The target is an interleukin from Pleuronectoidei.

Target sequence: MEHFIGISFWIATLFICLQAKNIPLEDSSIPLMRRYITCEDPESRFYAPTDVKAECMATALECIEIELKGTVKEECTGKMEYLEQAVEFFEIKRKEKCPAPTTPAACECERWPQESFGKFLDKVESLLQQDASAAAQ

Starting binder: MLRELLDRRRDEFLEYLREEASEDLYRKQKEFIEEYWERDIEEYLRDKKASKKMFREMRDYFMEVGGLKFAEASRLFLGALKKIKKRYERQ

Here is the predicted structure of the unmutated complex.
């Protein structure tokens, strides 16, 4: 761990900043990501909000956004424009919620299971269906 | 030219951590960086190989060493990247 942190850290700061956003906002892009994005390490795991209570919805959406723009973006390859669309979708969803100033302890991302990319996407899809049902109220 | 860019990015990241992280996390990260920078940079410049799991490794380091929660650790790192990106977009 100590040795890897030094190496990884510096290289990231070099390659930050060249993406222009030109992807139109549509749906979450989950089916497109499932089809066109593959993680290079099949053992990569991602925190997948599961059985999310209503009070945790805003936090769960932020966890998904973070995994997509962090670990998924770095560890997976393919048609990354669909990942960028998904990140934008979740940024908007996060801003639509009125999150509490602090995260309740029961809602912390690391309390949820880590899953393969495919199962992570399954859980994200279920969460969006749950959120859509709540918004109909 | 590349080396100078990397040195500047190192300094910008440390500046960000000094402002946004706990003193203890900043000091530990700074000491680690100062100890290994020359070797790691020379190795990268020779081979052009970098970890494909840098975000995860830094997030986990901030959680383990800095005592940060997942979202806090992630926001700290992503905030550094965003601030550095904005600085260079103005040039």
């Amino acid at each position: 761990m100590e040795h890897f942190i030094g190496i990884s850290f510096w290289i990231a700061t070099l390659f930050i900043c060249l993406q222009a956003k030109n992807i139109p906002l549509e749906d979450s892009s989950i089916p497109l990501m499932r089809r066109y994005i593959t993680c290079e390490d099949p053992e990569s795991r991602f925190y997948a909000p599961t059985d999310v209570k209503a009070e945790c919805m805003a936090t769960a959406l932020e966890c998904i956004e973070i995994e997509l723009k962090g670990t998924v973006k770095e560890e997976c390859t393919g048609k990354m424009e669909y990942l960028e669309q998904a990140v934008e979708f979740f940024e908007i969803k996060r801003k639509e919620k009125c999150p509490a100033p602090t995260t309740p302890a029961a809602c912390e991302c690391e309390r949820w299971p880590q899953e393969s990319f495919g199962k992570f996407l399954d859980k994200v899809e279920s969460l969006l269906q749950q959120d859509a049902s709540a918004a109909a109220q | 030219m590349l080396r100078e860019l990397l040195d500047r990015r190192r300094d910008e990241f440390l500046e960000y951590l000094r402002e946004e992280a706990s003193e203890d996390l900043y000091r530990k990260q700074k000491e680690f960086i100062e100890e290994y920078w020359e070797r790691d940079i020379e190795e990268y410049l020779r081979d052009k190989k970098a970890s494909k799991k840098m975000f995860r490794e830094m997030r986990d380091y901030f959680m383990e060493v800095g005592g940060l929660k997942f979202a806090e650790a992630s926001r700290l790192f992503l905030g550094a990247l965003k601030k550095i990106k904005k600085r260079y977009e103005r040039q």

Every structure and every change in binding described here is a computed prediction, and none has been confirmed by experiment.

## Trial 1: E64K/L81F

The first trial makes two replacements in the parent, here the starting design: E64K reverses a charge on helix 3 of the binder, and L81F puts an aromatic ring in place of a leucine on helix 4. Predicted binding is essentially unchanged, so the parent stays. Neither original side chain has a lasting contact with the target, and neither newcomer acquires one. With both positions outside the working interface, a flat result is unsurprising.

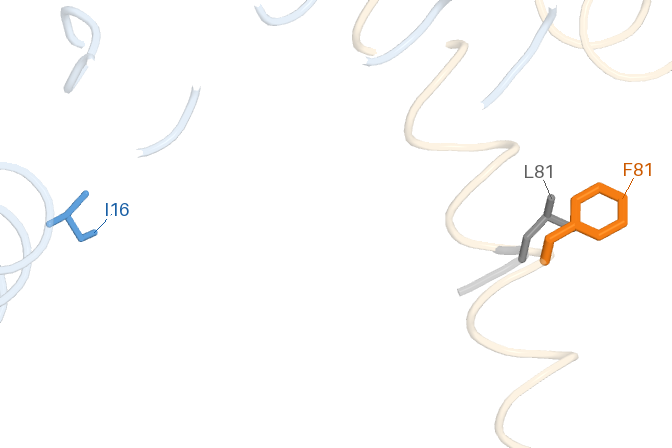
The L81F replacement in close-up, with the old side chain gray, the new one orange and target residue I16 blue. The close-ups each come from a single predicted structure, whose polar contacts are dashed; the text counts only contacts that most of the models share.

## Trial 2: F55W

F55W exchanges one aromatic side chain on the binder's helix 3 for a larger one. Computed binding goes down, and the parent is kept. In the parent, the F55 ring rests against G70 and T71 of the target, while its backbone hydrogen-bonds to target E74. The model does not place W55 reliably, so its contacts cannot be compared. The likeliest reason is size: the space beside G70 and T71 may not suit the bulkier indole.

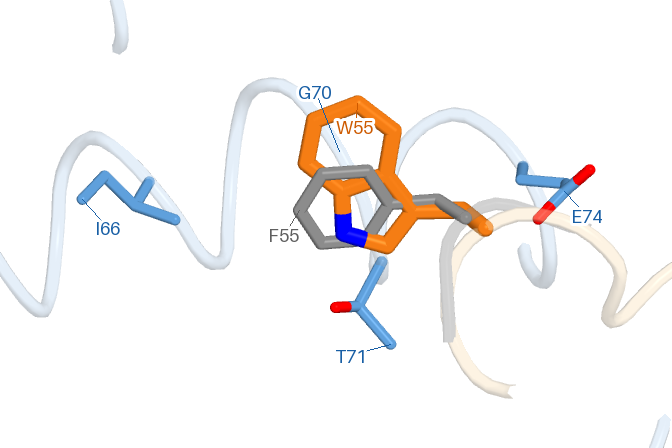
The F55W replacement beside target residues I66, G70, T71 and E74.

## Trial 3: A71R

A71R replaces a small side chain on the binder's helix 4 with a long, positively charged one. Predicted binding is improved, and the variant becomes the new parent. A71 makes only slight contact with target I66. R71 reaches much further: it lies against T59, E62, I66, T103 and C109, forms salt bridges with E62 and E108, and hydrogen-bonds to T103. Binder K69 gives up its own salt bridge with E108 in the process. The gain probably reflects the positive charge meeting two target acids.

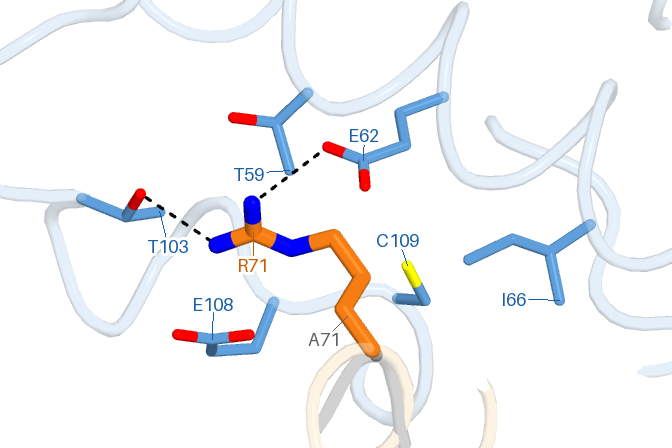
The A71R replacement among target residues T59, E62, I66, T103, E108 and C109.

## Trial 4: K52E/L78I

This trial joins K52E, a charge reversal in the loop before helix 3, to L78I, a change of hydrophobic shape on helix 4. The double variant is much less likely to bind, by the model, and the parent stands. K52 sits loosely near target E40, E74 and E75, and L78 rests on target K69. Neither new side chain is placed with confidence. A negative charge facing three acids would be expected to repel them, but the pair does not show how much each replacement contributes.

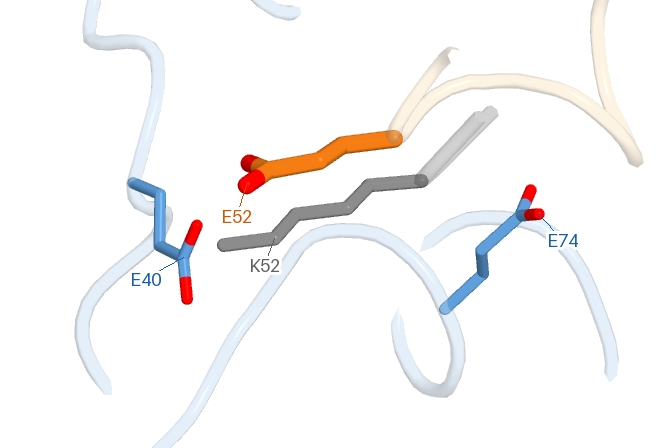
The K52E replacement near target residues E40 and E74.

## Trial 5: K53R/R56I

K53R keeps a positive charge in the loop before helix 3, whereas R56I swaps a charged side chain on helix 3 for a hydrophobic one. Together they are expected to hurt binding badly, and the parent is retained. K53 pairs with target D41 and also touches E75; R53 pairs with E75 instead. R56 bonds to E75, to the backbone of R45 and against T71. I56 still touches T71 and E75, and its backbone gains a bond to E74, but the charged link is gone. The binder also shifts, and M63 loses its contact with E110. Isoleucine's inability to pair with an acid is a plausible part of the cause.

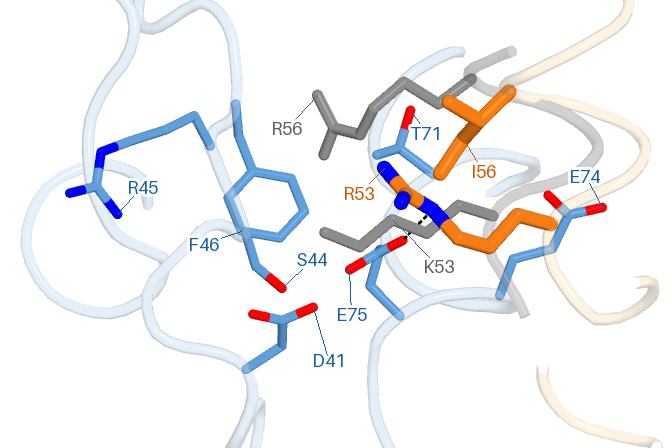
The R56I and K53R replacements with target residues D41, S44, R45, F46, T71, E74 and E75.

## Trial 6: R56Q

R56Q acts alone, exchanging the helix 3 arginine for a shorter, polar but uncharged side chain. Computed binding goes down sharply, and the parent remains in place. The arginine in the parent forms a salt bridge with target E75, hydrogen-bonds to the backbone of R45 and lies against T71. The position of Q56 is too uncertain to say which of these survive. Since glutamine can still hydrogen-bond but carries no charge, the lost charge is a reasonable suspect.

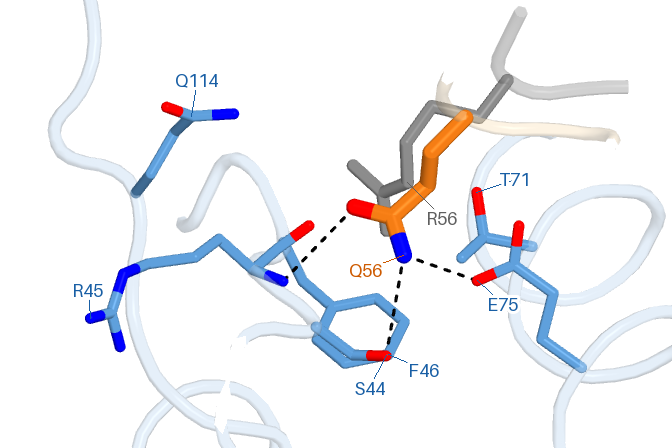
The R56Q replacement with target residues S44, R45, F46, T71, E75 and Q114.

## Trial 7: F70L/R75K

Both replacements fall on helix 4: F70L removes an aromatic ring, and R75K keeps the positive charge on a different side chain. By the model the pair is far less likely to bind, and it is not carried forward. F70 is a broad contact in the parent, touching Y47, I66, E67, C109 and E110 of the target, with a backbone hydrogen bond to E110. R75 pairs with E62. Neither replacement has a dependable predicted position. Losing the wide, flat ring may matter most, though the trial cannot separate the two.

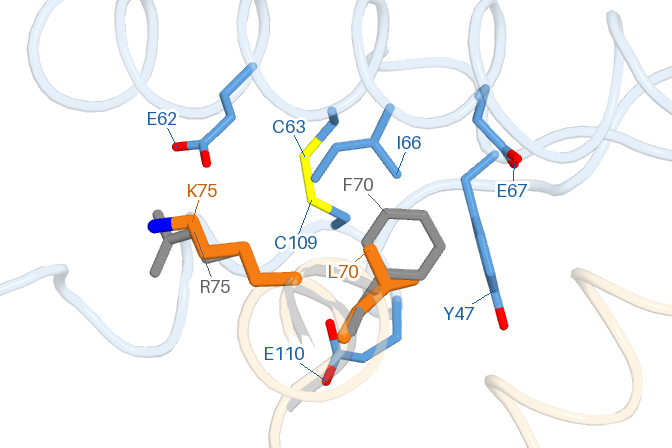
The F70L and R75K replacements, laid onto the earlier design's pose, with target residues Y47, E62, C63, I66, E67, C109 and E110.

## Trial 8: M54L/L81V

M54L and L81V each exchange one hydrophobic side chain for another, on helix 3 and helix 4 respectively. Predicted binding is improved, and the double variant becomes the parent. Residue 54 bonds to target E74 through its backbone, and that bond is present before and after. Residue 81 has no lasting contact with the target in either form. The binder settles into a slightly different pose, but the listed contacts do not account for the gain, nor do they show which replacement matters.

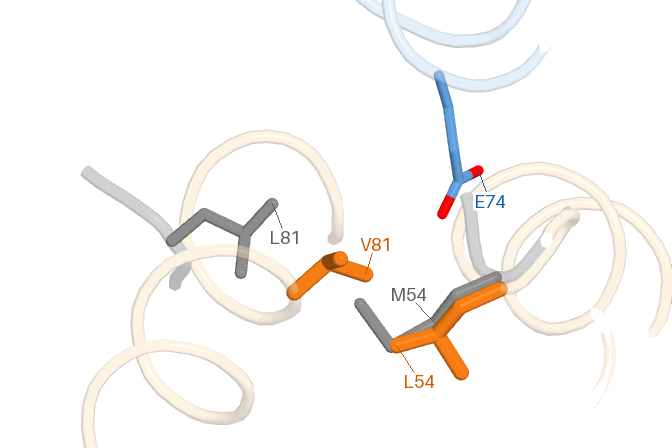
The M54L and L81V replacements, with target residue E74.

## Trial 9: Q29M/L78I

Q29M puts a hydrophobic side chain on helix 2, and L78I reshapes one on helix 4. The combination is less likely to bind, by the model, so the parent is unchanged. Residue 29 has no lasting contact with the target in either form. L78 lies on target K69, and I78 touches both K69 and G70 as the binder shifts. An extra neighbor therefore accompanies a poorer prediction. The contacts do not explain this; a less suitable side-chain shape is one possibility.

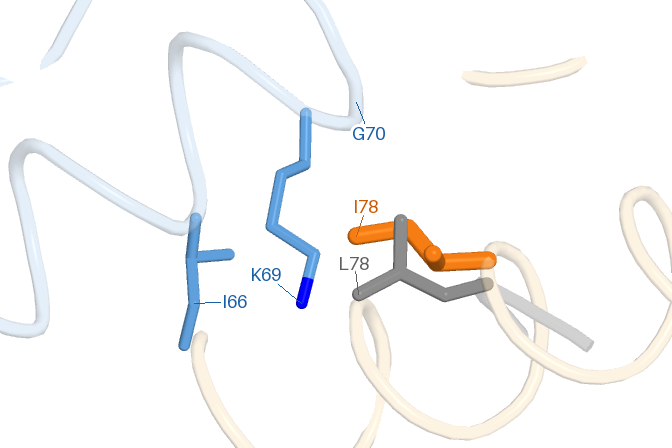
The L78I replacement near target residues I66, K69 and G70.

## Trial 10: F55Y/R75Y

F55Y adds a hydroxyl to the helix 3 ring, and R75Y replaces a charged side chain on helix 4 with an aromatic one. Computed binding goes down, and the parent is kept. Y55 still touches target G70 and T71 and now E74, but its backbone bond to E74 disappears, as does the one from L54. Y75 trades the salt bridge with E62 for a hydrogen bond and also meets I66. As the pose moves, R59 bonds to T71 and F70 touches E110, while S74 leaves I66 and R56 exchanges contact with T71 for contact with E75. The lost backbone bonds may weigh against the pair, but its two halves remain entangled.

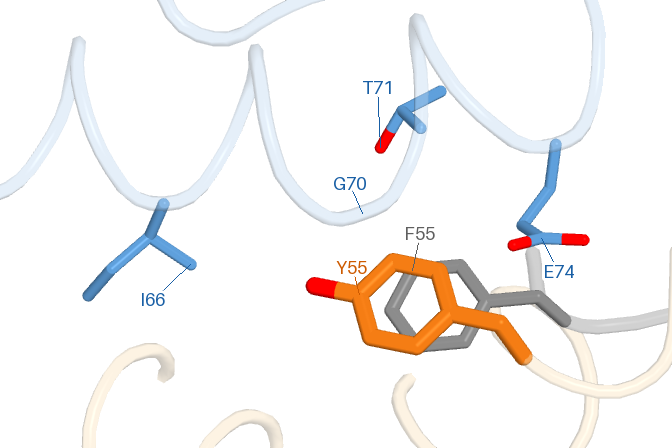
The F55Y replacement beside target residues I66, G70, T71 and E74.

## Trial 11: K52E/K69N

K52E reverses a charge in one binder loop, and K69N removes a charge from another. Together they are expected to hurt binding severely, and the parent stands. K52 lies loosely near target E40, E74 and E75; E52 ends up close to E40, acid facing acid. Binder K69 rests against E108, while N69 has only faint contact with E108 and E110. The pose shifts too, with R59 gaining a bond to T71 and R56 losing contact with that residue. Repulsion and lost positive charge both fit the result, in unknown proportion.

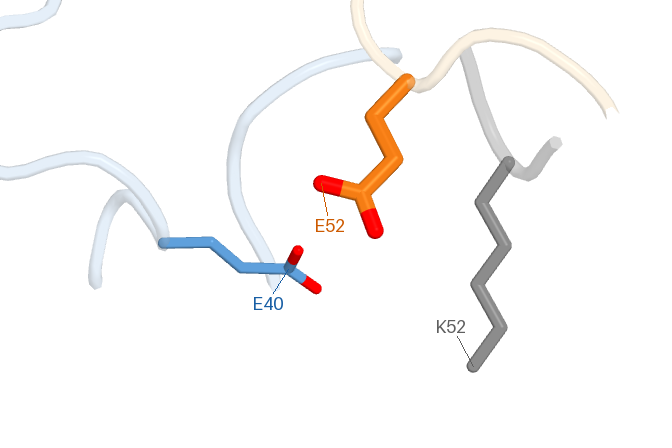
The K52E replacement near target residue E40, with the old binder laid onto the new pose.

## Trial 12: K48S/R75Y

K48S shortens a loop side chain and removes its charge, while R75Y again places an aromatic ring on helix 4. Predicted binding is improved, and this variant becomes the parent. Residue 48 has no lasting contact with the target before or after. R75 forms a salt bridge with E62; Y75 hydrogen-bonds to E62 and lies against both E62 and I66. F70 also gains contact with E110. Tyrosine probably suits this spot because it offers a polar group to the acid and a ring to the isoleucine, although the improvement belongs to the pair.

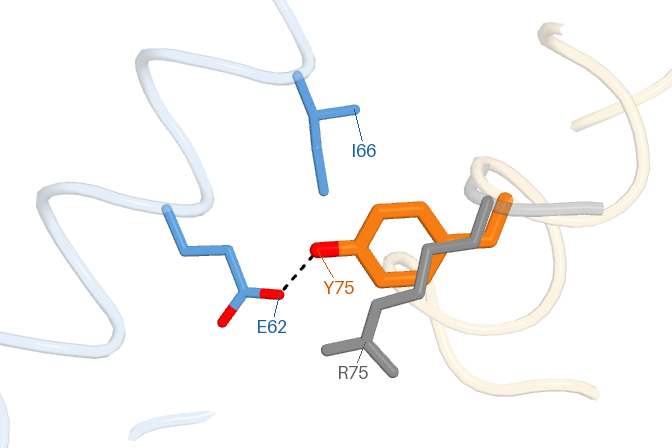
The R75Y replacement with target residues E62 and I66.

## Trial 13: K53L/K85R

K53L puts a hydrophobic side chain in the loop before helix 3, and K85R exchanges one positive side chain for another on helix 4. By the model the double variant is far less likely to bind, and the parent remains. K53 pairs with target D41 and touches E75; L53 keeps only the contact with E75. K85 pairs with E74, but R85 finds no lasting partner. Elsewhere R59 bonds to T71, while R56 loses the R45 backbone, R71 loses T59 and S74 loses I66. Two missing salt bridges offer a sensible, if shared, explanation.

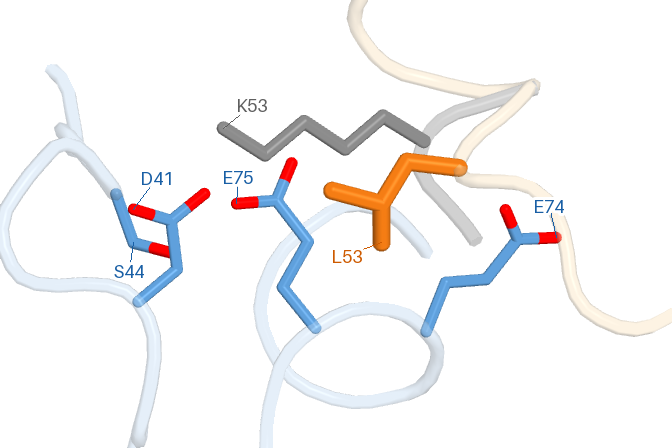
The K53L replacement with target residues D41, S44, E74 and E75.

## Trial 14: K53R/R71K

Both replacements preserve positive charge: K53R in the loop, R71K on helix 4. Predicted binding is nevertheless reduced, and the parent is retained. R53 keeps the salt bridge with D41 and the contact with E75. K71 keeps its salt bridge with E62, its hydrogen bond to T103 and its contacts with E62, I66 and C109, but loses E108 and T59. K52 also drops its salt bridge with E40, and R56 its bond to the R45 backbone. Lysine's smaller charged group may cover less of this acidic patch, though K53R could share the blame.

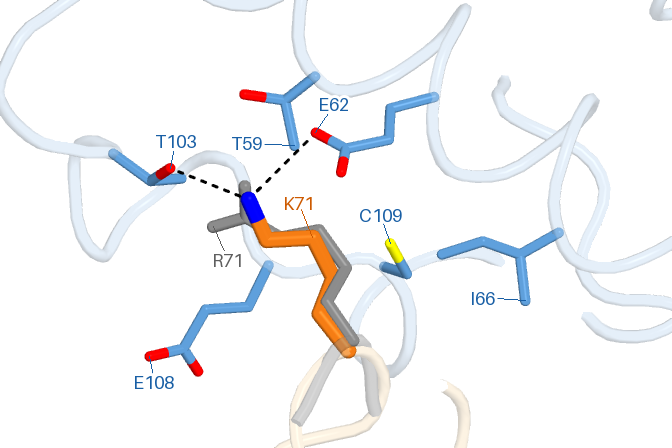
The R71K replacement among target residues T59, E62, I66, T103, E108 and C109.

## Trial 15: E43A/F55Y

E43A trims a charged side chain on helix 2, and F55Y again adds a hydroxyl to the helix 3 ring. Computed binding falls a long way, and the parent is kept. Residue 43 has no lasting target contact in either form. Y55 touches G70, T71 and E74 but loses its backbone bond to E74. L54 loses its backbone bond to E74 as well, and S74 parts from I66, while R59 bonds to T71. The weaker backbone anchoring at E74 is a likely contributor.

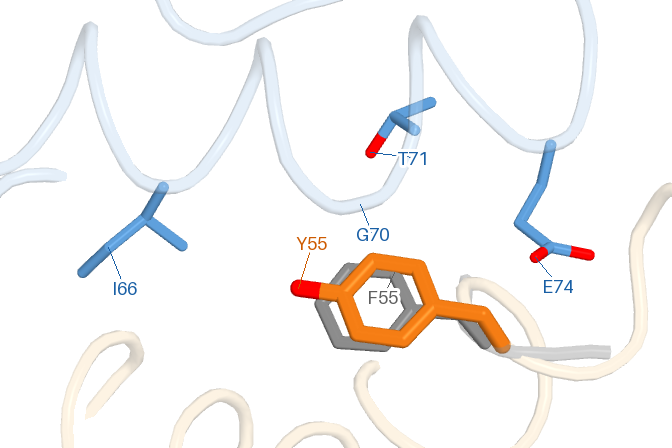
The F55Y replacement, made here alongside E43A, with target residues I66, G70, T71 and E74.

## Trial 16: F55Y

Here F55Y stands alone on helix 3. It is expected to hurt binding badly, and the parent does not change. The ring still lies against target G70 and T71 and adds E74, yet the backbone bonds from residues 54 and 55 to E74 are both missing. R56 loses the R45 backbone and R71 loses T59, against one new bond from R59 to T71. With no partner to share the effect, the added polar hydroxyl appears to be poorly tolerated here.

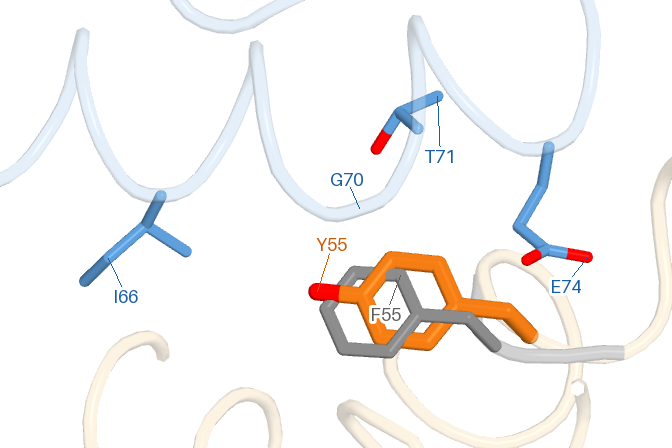
The F55Y replacement, made on its own, with target residues I66, G70, T71 and E74.

## Trial 17: L78I/R90E

L78I reshapes a hydrophobic side chain on helix 4, and R90E reverses a charge further along the same helix. Predicted binding is reduced, leaving the parent in place. Residue 90 has no lasting target contact in either form. L78 sits firmly on target K69, whereas I78 has only light contact with I66, K69 and G70. The backbone bonds from L54 and F55 to E74 vanish, as does R56's bond to the R45 backbone; F55 touches E74 and R59 bonds to T71 instead. The looser fit of isoleucine may contribute.

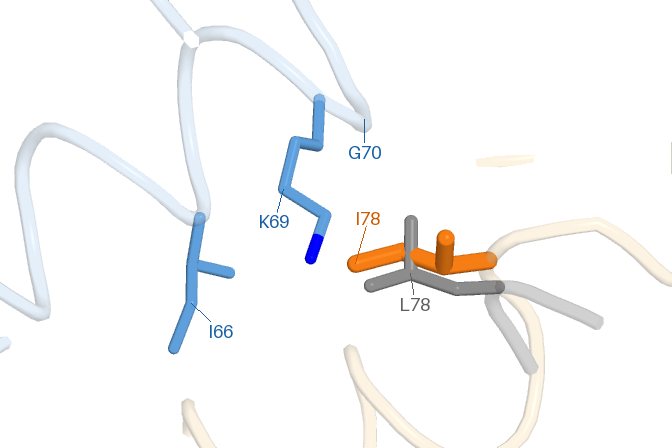
The L78I replacement, made here alongside R90E, near target residues I66, K69 and G70.

## Trial 18: R9M/L78I

R9M replaces a charged side chain on helix 1 with a hydrophobic one, and L78I is made again on helix 4. The pair is much less likely to bind, by the model, so the parent stands. Residue 9 does not engage the target before or after. I78 touches K69 and G70, where L78 touches K69 alone. F55 gains E74 and R59 gains T71, but K53 moves off D41, R71 off T59 and S74 off I66. These scattered losses fit the poorer prediction without revealing its origin.

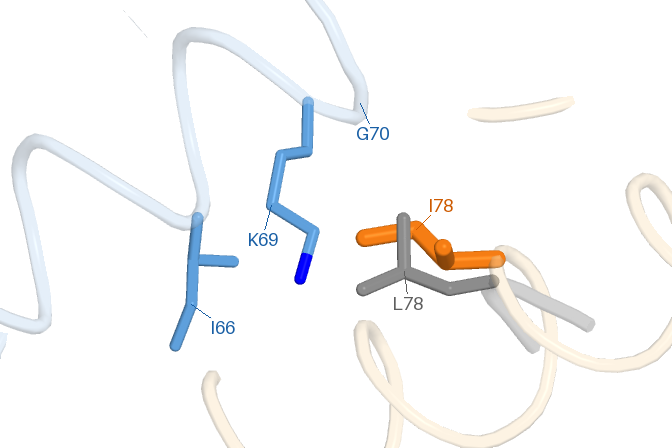
The L78I replacement, made here alongside R9M, near target residues I66, K69 and G70.

## Trial 19: L78I

L78I is now made alone. Computed binding goes down markedly, and the parent is retained. Both the old and the new side chain lie on target K69, so the direct contact looks much the same. The differences are in the loop: K52 loses its salt bridge with E40, and K53 loses contact with D41 and E75. F55 gains E74 and R59 gains T71. Leucine and isoleucine are equally hydrophobic in broad terms, so shape is the probable issue, though the contacts do not show how it reaches the loop.

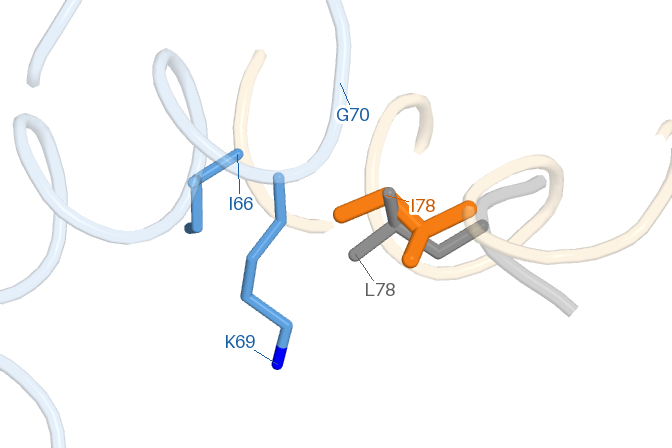
The L78I replacement, made on its own, near target residues I66, K69 and G70.

## The final design

The overall best is the variant from trial 12, which carries M54L, A71R, L81V, K48S and R75Y relative to the starting design. Its predicted binding is far better than the start's.

Final binder: MLRELLDRRRDEFLEYLREEASEDLYRKQKEFIEEYWERDIEEYLRDSKASKKLFREMRDYFMEVGGLKFREASYLFLGAVKKIKKRYERQ

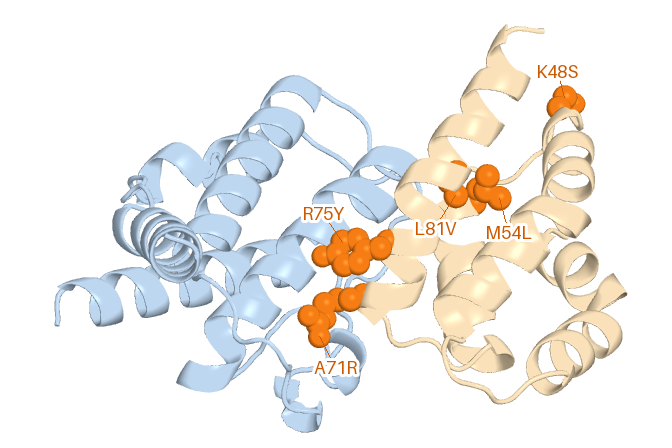
The whole final complex, with the target pale blue, the binder pale orange and the replaced side chains at 48, 54, 71, 75 and 81 as orange spheres.

## What this target wants from a binder

The target's face is rich in acids, and the predictions favor a binder that meets them with well-placed positive charge. Position 56 on helix 3 calls for arginine: glutamine alone is predicted to be far worse, and isoleucine fares badly in company. Position 71 on helix 4 also favors arginine, which improves on alanine by itself; lysine looks weaker, but was tried only with K53R. In the loops, lysine is the safer choice at 52, 53 and 69. Acid at 52, leucine or arginine at 53 and asparagine at 69 all appear in poorer variants, though always with a second replacement.

Between these charges, the predictions favor hydrophobic side chains of particular shape. Position 55 wants phenylalanine, since tryptophan and tyrosine each lower predicted binding on their own. Position 78 wants leucine, since isoleucine alone is much worse despite keeping its contact with target K69. Phenylalanine at 70 covers a wide area and is best kept, although leucine was tested only beside R75K. At 75, tyrosine can serve both E62 and I66; it appears in one improved pair and one poorer pair, the latter burdened by F55Y.

The main things to avoid are negative charge near E40, E74 and E75, loss of the arginine at 56, and seemingly mild changes to the side chains at 55 and 78. A longer list of contacts is not a reliable guide either, because several poorer variants gain some. Positions away from the target, such as 81, are freer to vary, but the improvement with M54L/L81V shows that contacts alone do not explain every prediction.